User: The target is the ribosomal silencing factor RsfS from Atribacterota: MNPKEKCLIVLEVADEKKMQDVVVLDLRNVFPVADYWIIGSAATFIQTKAIAEEIKKTLDSYSVQPFHIEGFDAGEWILMDYGDVIVHIFREEERQYYQLEKLWRNALLVYSKELQVNKFNEID

The starting nanobody is: QLQLVESGGGLVQAGGSLRLSCTASGSTLGMGWFRQGPGKEREFVAVILVPFGVPYYVDSVKGRFTISRDNAKNTLYLQMNSLKSEDTAVYYCAAAKPGDPSFDYWGKGTRVTVSS

Backbone model:
């Protein structure tokens, strides 16, 4: 499964599970470890865990397993490392504190539901 | 202002090892190592993101380099093993702060030379 297909599956789960303020950053020209970061939030640690569980369950059904998952027990900042795609699920308070999406100044925004951006047909 | 001071660079034969250190003067979101080889642009080497301490590496150093952090000393380390001539570079420590998370804070760099 290519990284774009992983992103599209994660975005479908995020929408179904009401993940908030979801963005996808294209890091291929900025950070060589991963192609895409998916970042979103939820109001409670119960909801962040539920989103992470559904993402894992759905990708497992395609035989796509993460290299590791971090922060699941606390649910404040959950990192799901699929190699070329990394998913960041924040509780809203932690997202506002860290502002992780600003870490890479030159990252390209390729998806934002809030800003009505979807460039996945243009990325390659 | 957040200040970063690197040390540990030097001349080493291929196959050898070096340990780089970087001490930060204040709190950081993440810290990492970048390098710039002769005639090349600065490239990412390794990073640790707080609070997890999960390390990320560029593919060319995986299995050879280990990044670690001593929070009591505000110090980031890069253990470099099985060094190759292609690892010759100036190594820079970089950091981001919570609330202003860009990697905008850089040390002066420490030179690593790997001879054949």
């Amino acid at each position: 499964m290519n990284p774009k297909e992983k992103c599209l599956i994660v975005l479908e789960v995020a929408d179904e599970k009401k993940m908030q303020d979801v963005v996808v950053l294209d890091l291929r020209n900025v950070f060589p470890v991963a192609d895409y970061w998916i970042i979103g939030s939820a109001a409670t640690f119960i909801q962040t865990k539920a989103i992470a569980e559904e993402i894992k369950k759905t990708l497992d059904s395609y035989s796509v397993q993460p290299f590791h998952i971090e922060g699941f027990d606390a649910g404040e900042w959950i990192l799901m490392d699929y190699g070329d795609v990394i998913v960041h699920i924040f509780r809203e308070e932690e997202r506002q504190y860290y502002q992780l999406e600003k870490l890479w100044r030159n990252a390209l925004l390729v998806y934002s539901k809030e800003l009505q951006v979807n460039k996945f047909n243009e990325i390659d | 202002q957040l200040q970063l001071v690197e040390s540990g660079g030097g001349l080493v034969q291929a196959g050898g090892s070096l340990r780089l250190s970087c001490t930060a003067s204040g709190s950081t979101l993440g810290m990492g190592w970048f390098r710039q080889g002769p005639g090349k642009e600065r490239e990412f080497v390794a990073v640790i993101l707080v609070p997890f301490g999960v390390p990320y590496y560029v593919d060319s150093v995986k299995g050879r380099f280990t990044i670690s952090r001593d929070n009591a000393k505000n110090t980031l380390y890069l253990q470099m093993n099985s060094l190759k001539s292609e690892d010759t570079a100036v190594y820079y420590c970089a950091a981001a702060k919570p609330g202003d998370p860009s990697f905008d804070y850089w040390g002066k760099g420490t030179r690593v030379t790997v001879s054949s």

Where do they meet?

Model: Every structure and binding outcome here is computed by a model, not measured. Numbering runs sequentially along each chain, without an antibody scheme.

The site is largely hydrophobic. Nanobody Phe44, Val47 and Tyr56 cover the loop around target Phe31, while nanobody Pro51 and Phe52 lie against the strand carrying target Trp77. Nanobody Leu29, Pro98, Pro101 and Phe103 meet the partly helical stretch from target Tyr97 to Trp104, and nanobody Asp104 forms a salt bridge with target Arg105.

User: What's the binding outcome of the nanobody swap Pro101→Ala?

Model: No meaningful shift is predicted, so the starting design remains the running best. Proline rests against target Gln99, Lys102 and Leu103, whereas alanine only grazes Lys102 and Arg105. Nanobody Gly99 loses its backbone hydrogen bond to target Tyr97, but nanobody Ser102 gains bonds to the backbone of target Lys102 and Leu103, which may compensate.

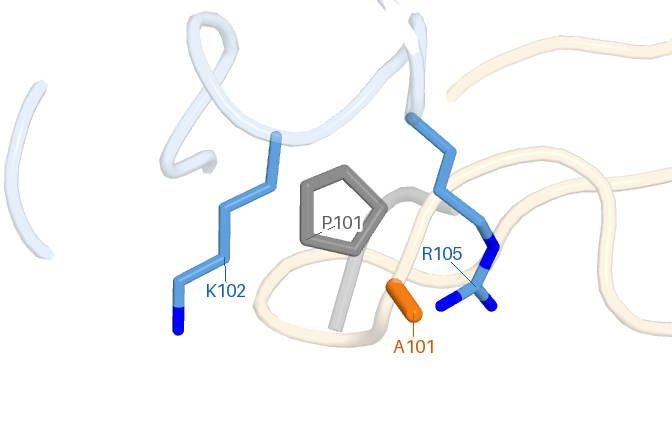
Pro101→Ala near target Lys102 and Arg105, with the old binder overlaid on the new pose, the old side chain gray, the new one orange and target residues blue. Here and below, any dashes link polar atoms that lie close in one sampled model; the description keeps to bonds found in a majority of the models.

User: Classify Phe52→Leu + Gly99→Lys as affinity-enhancing, affinity-reducing or neutral.

Model: Affinity-enhancing in the prediction, and both swaps carry forward. Leu52 keeps phenylalanine's contacts with target Trp77 and Leu79 but leaves Glu70. Lys99 retains the backbone bond to target Tyr97, leans on that residue and adds a backbone bond to Tyr98. Nanobody Leu49, Pro51 and Val54 also gain packing. Either swap could be responsible.

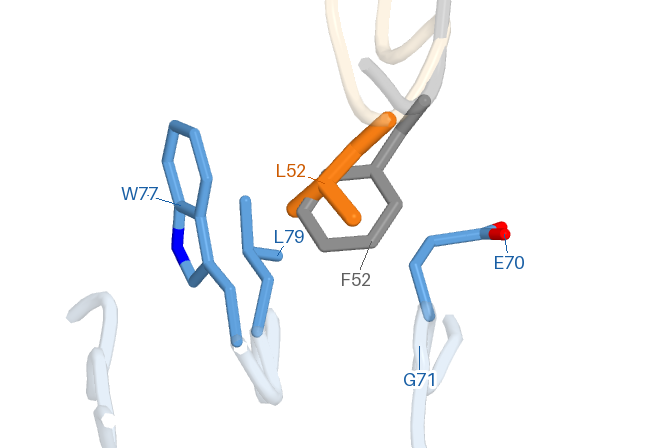
Phe52→Leu beside target Glu70, Trp77 and Leu79.

User: Does Gly30→Ala reduce affinity?

Model: No, it raises predicted affinity and joins the running best. Glycine has no steady partner, while alanine's methyl group reaches target Leu103. That hydrophobic contact, perhaps with a stiffer backbone, seems to outweigh losing the bond between nanobody Lys99 and target Tyr98.

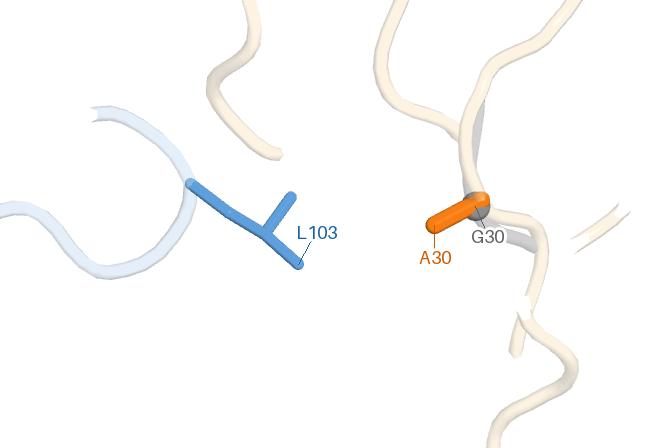
Gly30→Ala beside target Leu103.

User: Is Val54→Ser + Tyr56→Ile + Pro98→Met a poorer binder than the running best?

Model: Yes, it is predicted to be poorer and is dropped. Valine sits against target Glu70 and Leu79, which serine only brushes. Ile56 keeps target Phe31 and Val33 but misses Ile86. Met98 meets the same target tyrosines as proline, yet nanobody Lys99 loses its hold on target Tyr97. Thinner packing is a plausible cause, though no swap is isolated.

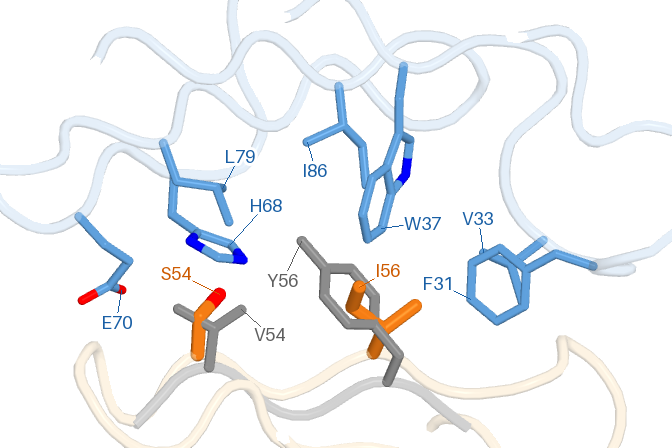
Val54→Ser + Tyr56→Ile among target Phe31, Val33, Glu70, Leu79 and Ile86.

User: Evaluate Leu29→Tyr + Val54→Tyr + Phe103→Asn: better binder, worse binder or equivalent?

Model: A far worse binder, as modelled. Both tyrosines keep the earlier packing and add hydrogen bonds, Tyr29 to the backbone of target Tyr98 and Tyr54 to target Asp81. However, the small, polar Asn103 gives up phenylalanine's contacts with target Leu103 and Trp104. That loss may dominate, although the bulky tyrosines could carry their own cost.

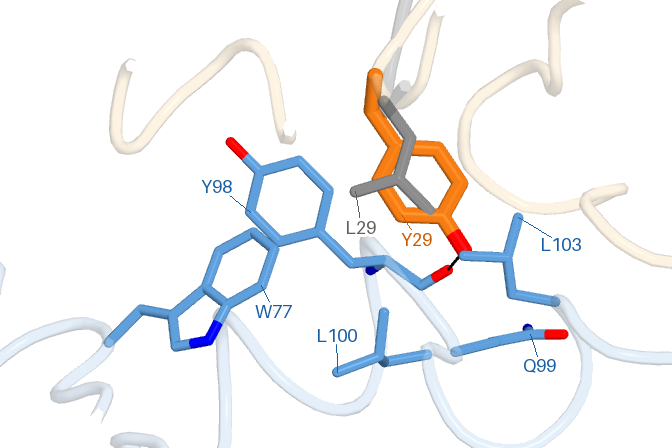
Leu29→Tyr beside target Trp77, Tyr98 and Leu100.

User: What's the binding outcome of Leu49→Phe + Ala96→Gly + Lys97→Asp?

Model: A predicted improvement, making this the running best. Leucine contacts target Trp77, while the broader Phe49 ring spans both Trp37 and Trp77. Nanobody position 96 still only skims target Leu103, and position 97 still has no steady partner.

Elsewhere, nanobody Phe34 gains target Trp104 and nanobody Tyr56 hydrogen-bonds to target Asp81, while some packing and the backbone bond to target Tyr97 disappear. Aromatic packing is an attractive explanation, but the other swaps could help by reshaping their loop.

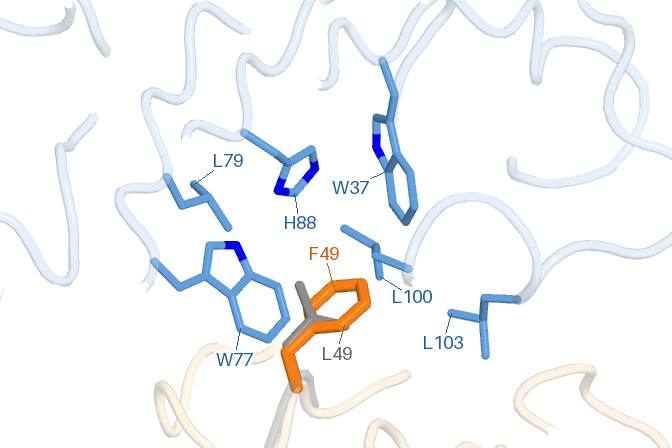
Leu49→Phe among target Trp37, Trp77, Leu79 and Leu100.

User: Is Phe49→Ile affinity-enhancing, affinity-reducing or neutral?

Model: Strongly affinity-reducing in the model, so Phe49 stays. Isoleucine still touches target Trp37 and Trp77, but nanobody Phe34 loses target Trp104 and nanobody Tyr56 loses target Asp81. The flat ring may seat the wider interface in a way a branched side chain cannot.

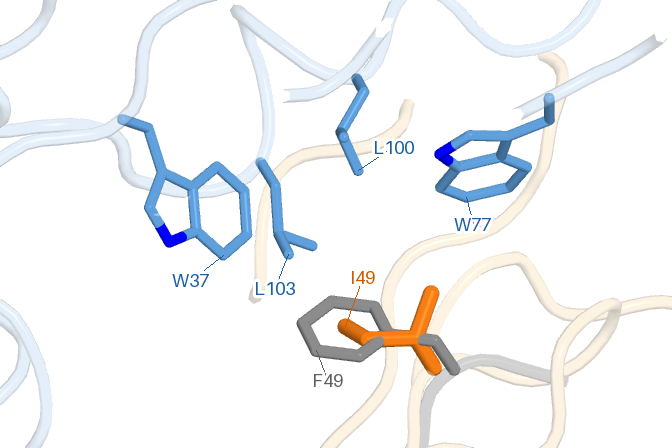
Phe49→Ile beside target Trp37 and Trp77.

User: Does Tyr56→Phe + Pro101→Val reduce affinity?

Model: Yes, predicted affinity falls sharply. Phe56 keeps its hydrophobic partners but lacks the hydroxyl that bonds to target Asp81. Val101 retains target Lys102 and adds Gln99, while nanobody Phe103 loses a backbone bond to target Leu103. Either missing bond could matter, as could packing lost at nanobody Leu29 and Phe34.

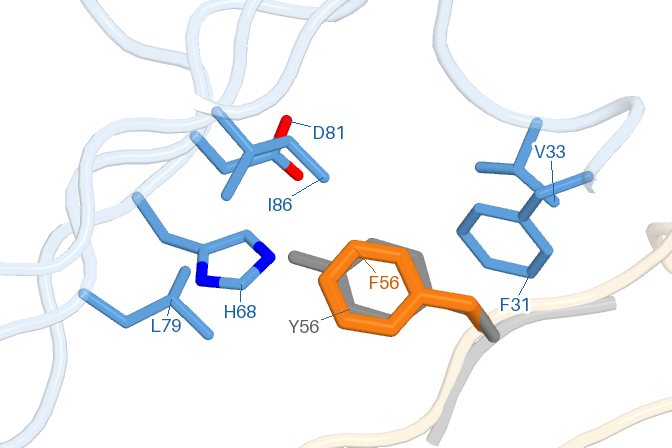
Tyr56→Phe among target Phe31, Val33, Asp81 and Ile86.

User: Is the Pro101→Arg variant a poorer binder than the running best?

Model: Yes, it is expected to be much poorer. Arginine trades proline's contact with target Lys102 for packing against Gln99 and a backbone bond to Leu103. Those contacts hardly explain so large a drop. Losing proline's rigidity, or adding positive charge near target Lys102, might contribute.

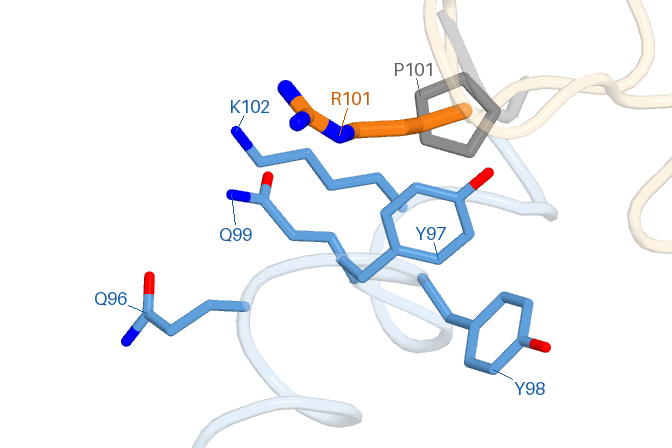
Pro101→Arg near target Gln99 and Lys102.

User: Evaluate Pro101→Phe: better, worse or equivalent?

Model: Far worse, by prediction. The variant has no reliable placement on the target, so what replaces proline's contact with target Lys102 is unknown. A large ring may not suit the shape of this nanobody loop.

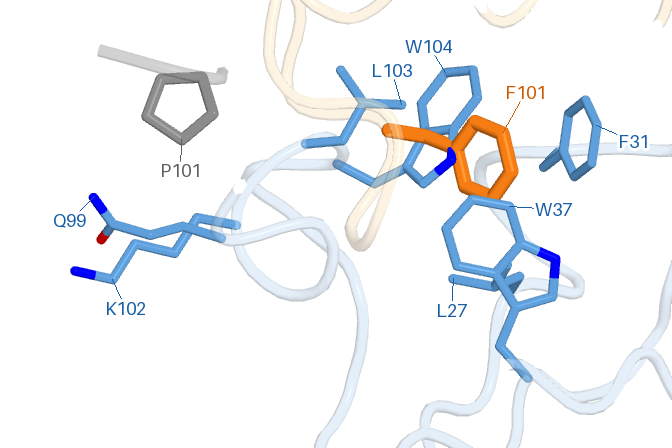
Pro101→Phe overlaid on the earlier design's pose, with target Gln99, Lys102, Leu103 and Trp104.

User: What's the binding outcome of Ala30→Pro + Phe103→Val?

Model: A large predicted reduction, with a pose too uncertain to read. In the running best, both nanobody positions contact target Leu103, and Phe103 also covers target Trp104. Proline could distort the backbone, and valine may be too short for that patch.

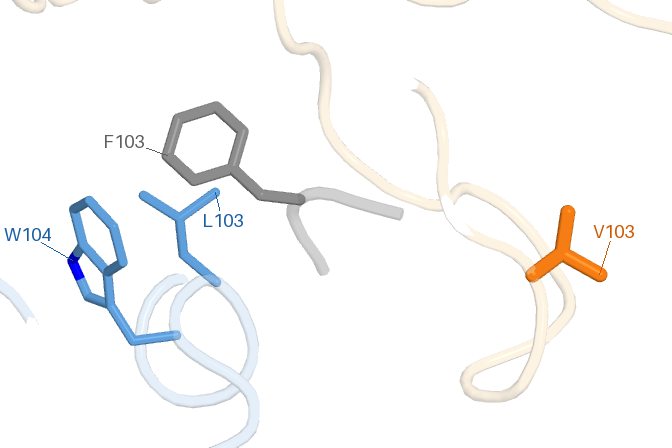
Phe103→Val overlaid on the earlier design's pose, beside target Leu103 and Trp104.

User: Classify Val54→His as enhancing, reducing or neutral.

Model: Strongly reducing for computed affinity. Histidine keeps valine's contact with target Glu70 and adds packing and a hydrogen bond with His68. Meanwhile nanobody Tyr56 loses its bond and packing with target Asp81, suggesting that the new interaction displaces a more useful one.

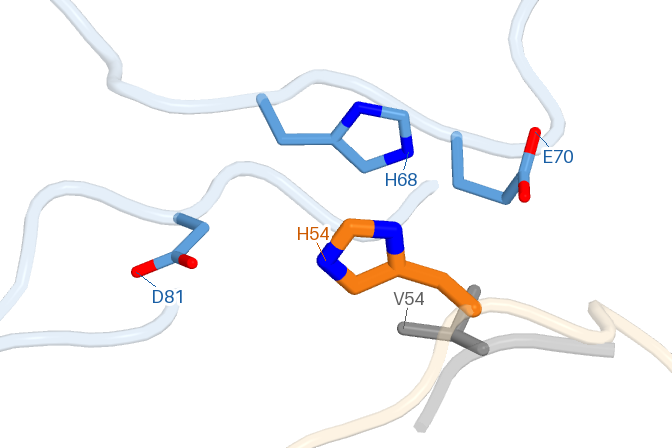
Val54→His beside target His68, Glu70 and Asp81.

User: Does Leu52→Phe + Pro98→Ile + Phe103→Tyr reduce affinity?

Model: Yes, greatly in the prediction, and no trustworthy pose emerges. The swaps alter residues resting on three target patches: Trp77 with Leu79, Tyr97, and Leu103 with Trp104. A tyrosine hydroxyl might sit badly on the last, but there are no dependable new contacts to check.

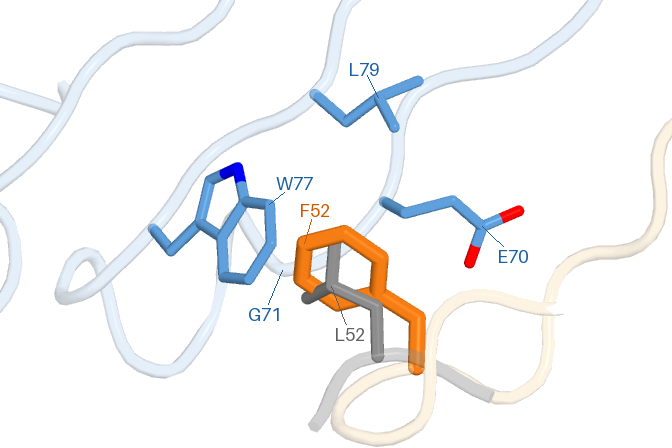
Leu52→Phe near target Glu70, Trp77 and Leu79.

User: Is Leu52→Phe + Tyr56→Ile + Gly96→Lys poorer than the running best?

Model: Yes, it is modelled as a far poorer binder, again with uncertain placement. Isoleucine cannot supply tyrosine's bond to target Asp81, lysine adds bulk and charge near target Leu103, and phenylalanine enlarges the side chain against target Trp77. Any of these could contribute.

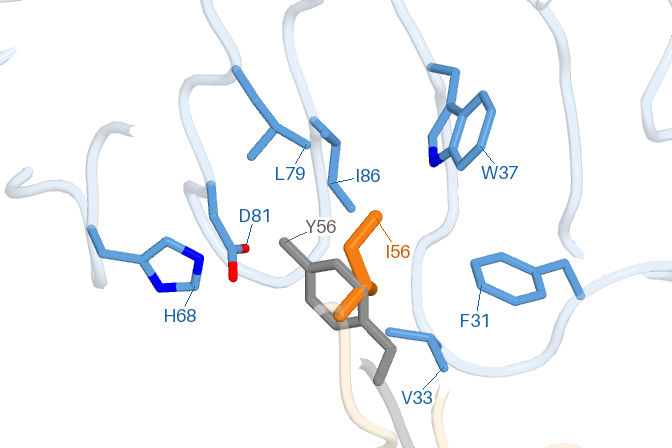
Tyr56→Ile among target Phe31, Val33, Asp81 and Ile86.

User: Evaluate Pro51→Gly + Pro101→Ala: better, worse or equivalent?

Model: A much worse predicted binder. Pro51 nestles against target Trp77 and Tyr98, which glycine scarcely reaches. Ala101 keeps target Lys102 and adds Gln99, while nanobody Phe34 loses target Trp104. The earlier neutral result for Pro101→Ala casts suspicion on Gly51, but it comes from a different sequence background.

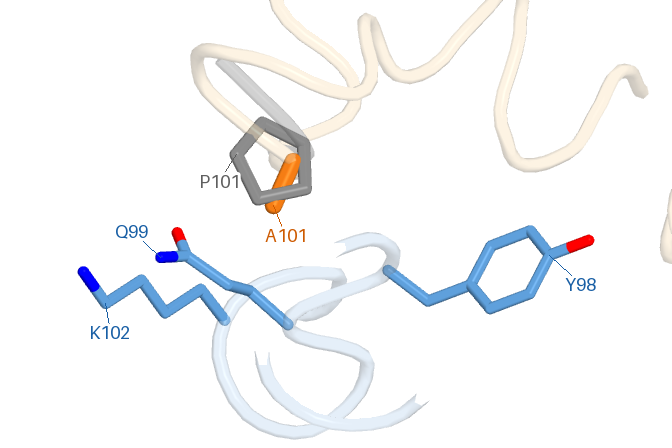
Pro101→Ala near target Tyr98, Gln99 and Lys102.

User: What's the binding outcome of Leu29→Gly + Val47→Ile + Phe103→Tyr?

Model: A large reduction in predicted binding. Gly29 surrenders most of leucine's contact with target Trp77, Tyr98 and Leu100. Tyr103 leaves target Leu103 and Trp104 and only grazes Arg105. Ile47 keeps target Phe31 and adds Trp104, and nanobody Phe49 gains packing, but these additions apparently cannot cover the losses.

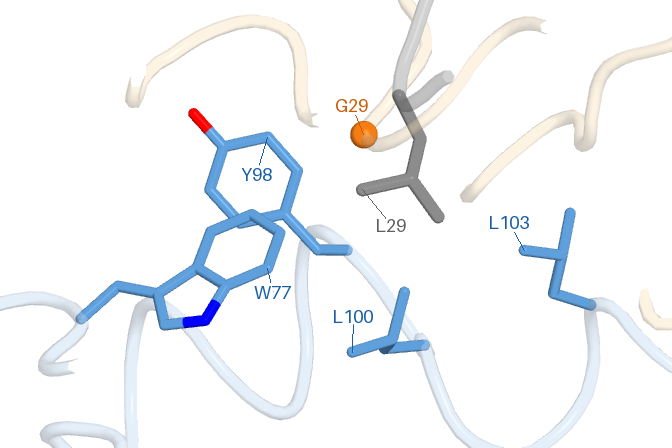
Leu29→Gly beside target Trp77, Tyr98 and Leu100.

User: Which design is best overall?

Model: The one carrying Gly30→Ala + Leu49→Phe + Phe52→Leu + Ala96→Gly + Lys97→Asp + Gly99→Lys. It is predicted to bind far better than the start, with a confidently modelled interface.

Its sequence is: QLQLVESGGGLVQAGGSLRLSCTASGSTLAMGWFRQGPGKEREFVAVIFVPLGVPYYVDSVKGRFTISRDNAKNTLYLQMNSLKSEDTAVYYCAAGDPKDPSFDYWGKGTRVTVSS

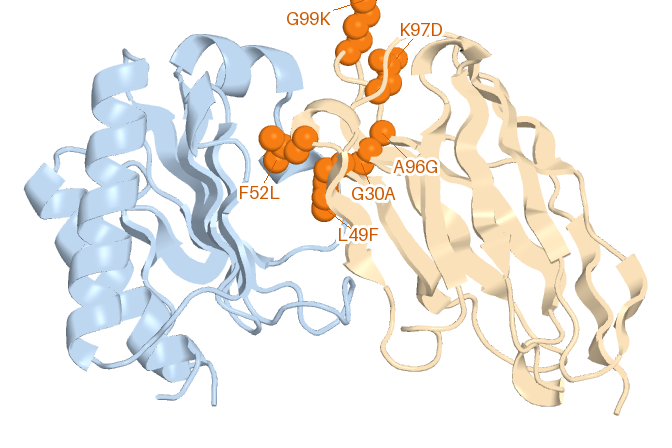
The final complex, with the target pale blue, the nanobody pale orange and side chains that differ from the start as orange spheres.

User: What does this target want from a binder?

Model: The predictions favor broad, well-fitted hydrophobic coverage. Single swaps support nanobody Phe49 over isoleucine against target Trp37 and Trp77, Ala30 over glycine against target Leu103, Val54 over histidine beside target Glu70, and Pro101 over arginine or phenylalanine beside target Lys102.

Combined swaps suggest, less directly, keeping nonpolar Leu29, Pro51 and Leu52 around target Trp77, and Phe103 on target Leu103 and Trp104. Nanobody Tyr56 offers a ring for target Phe31, Val33 and Ile86 and a hydroxyl for Asp81. Nanobody Phe44 and the Asp104 salt bridge also persist, though no variant tests them.

The predictions disfavor stripping away those packing side chains or placing a large residue at nanobody position 101. They also caution against gaining a hydrogen bond at the expense of existing contacts, since several variants add one and still fare far worse.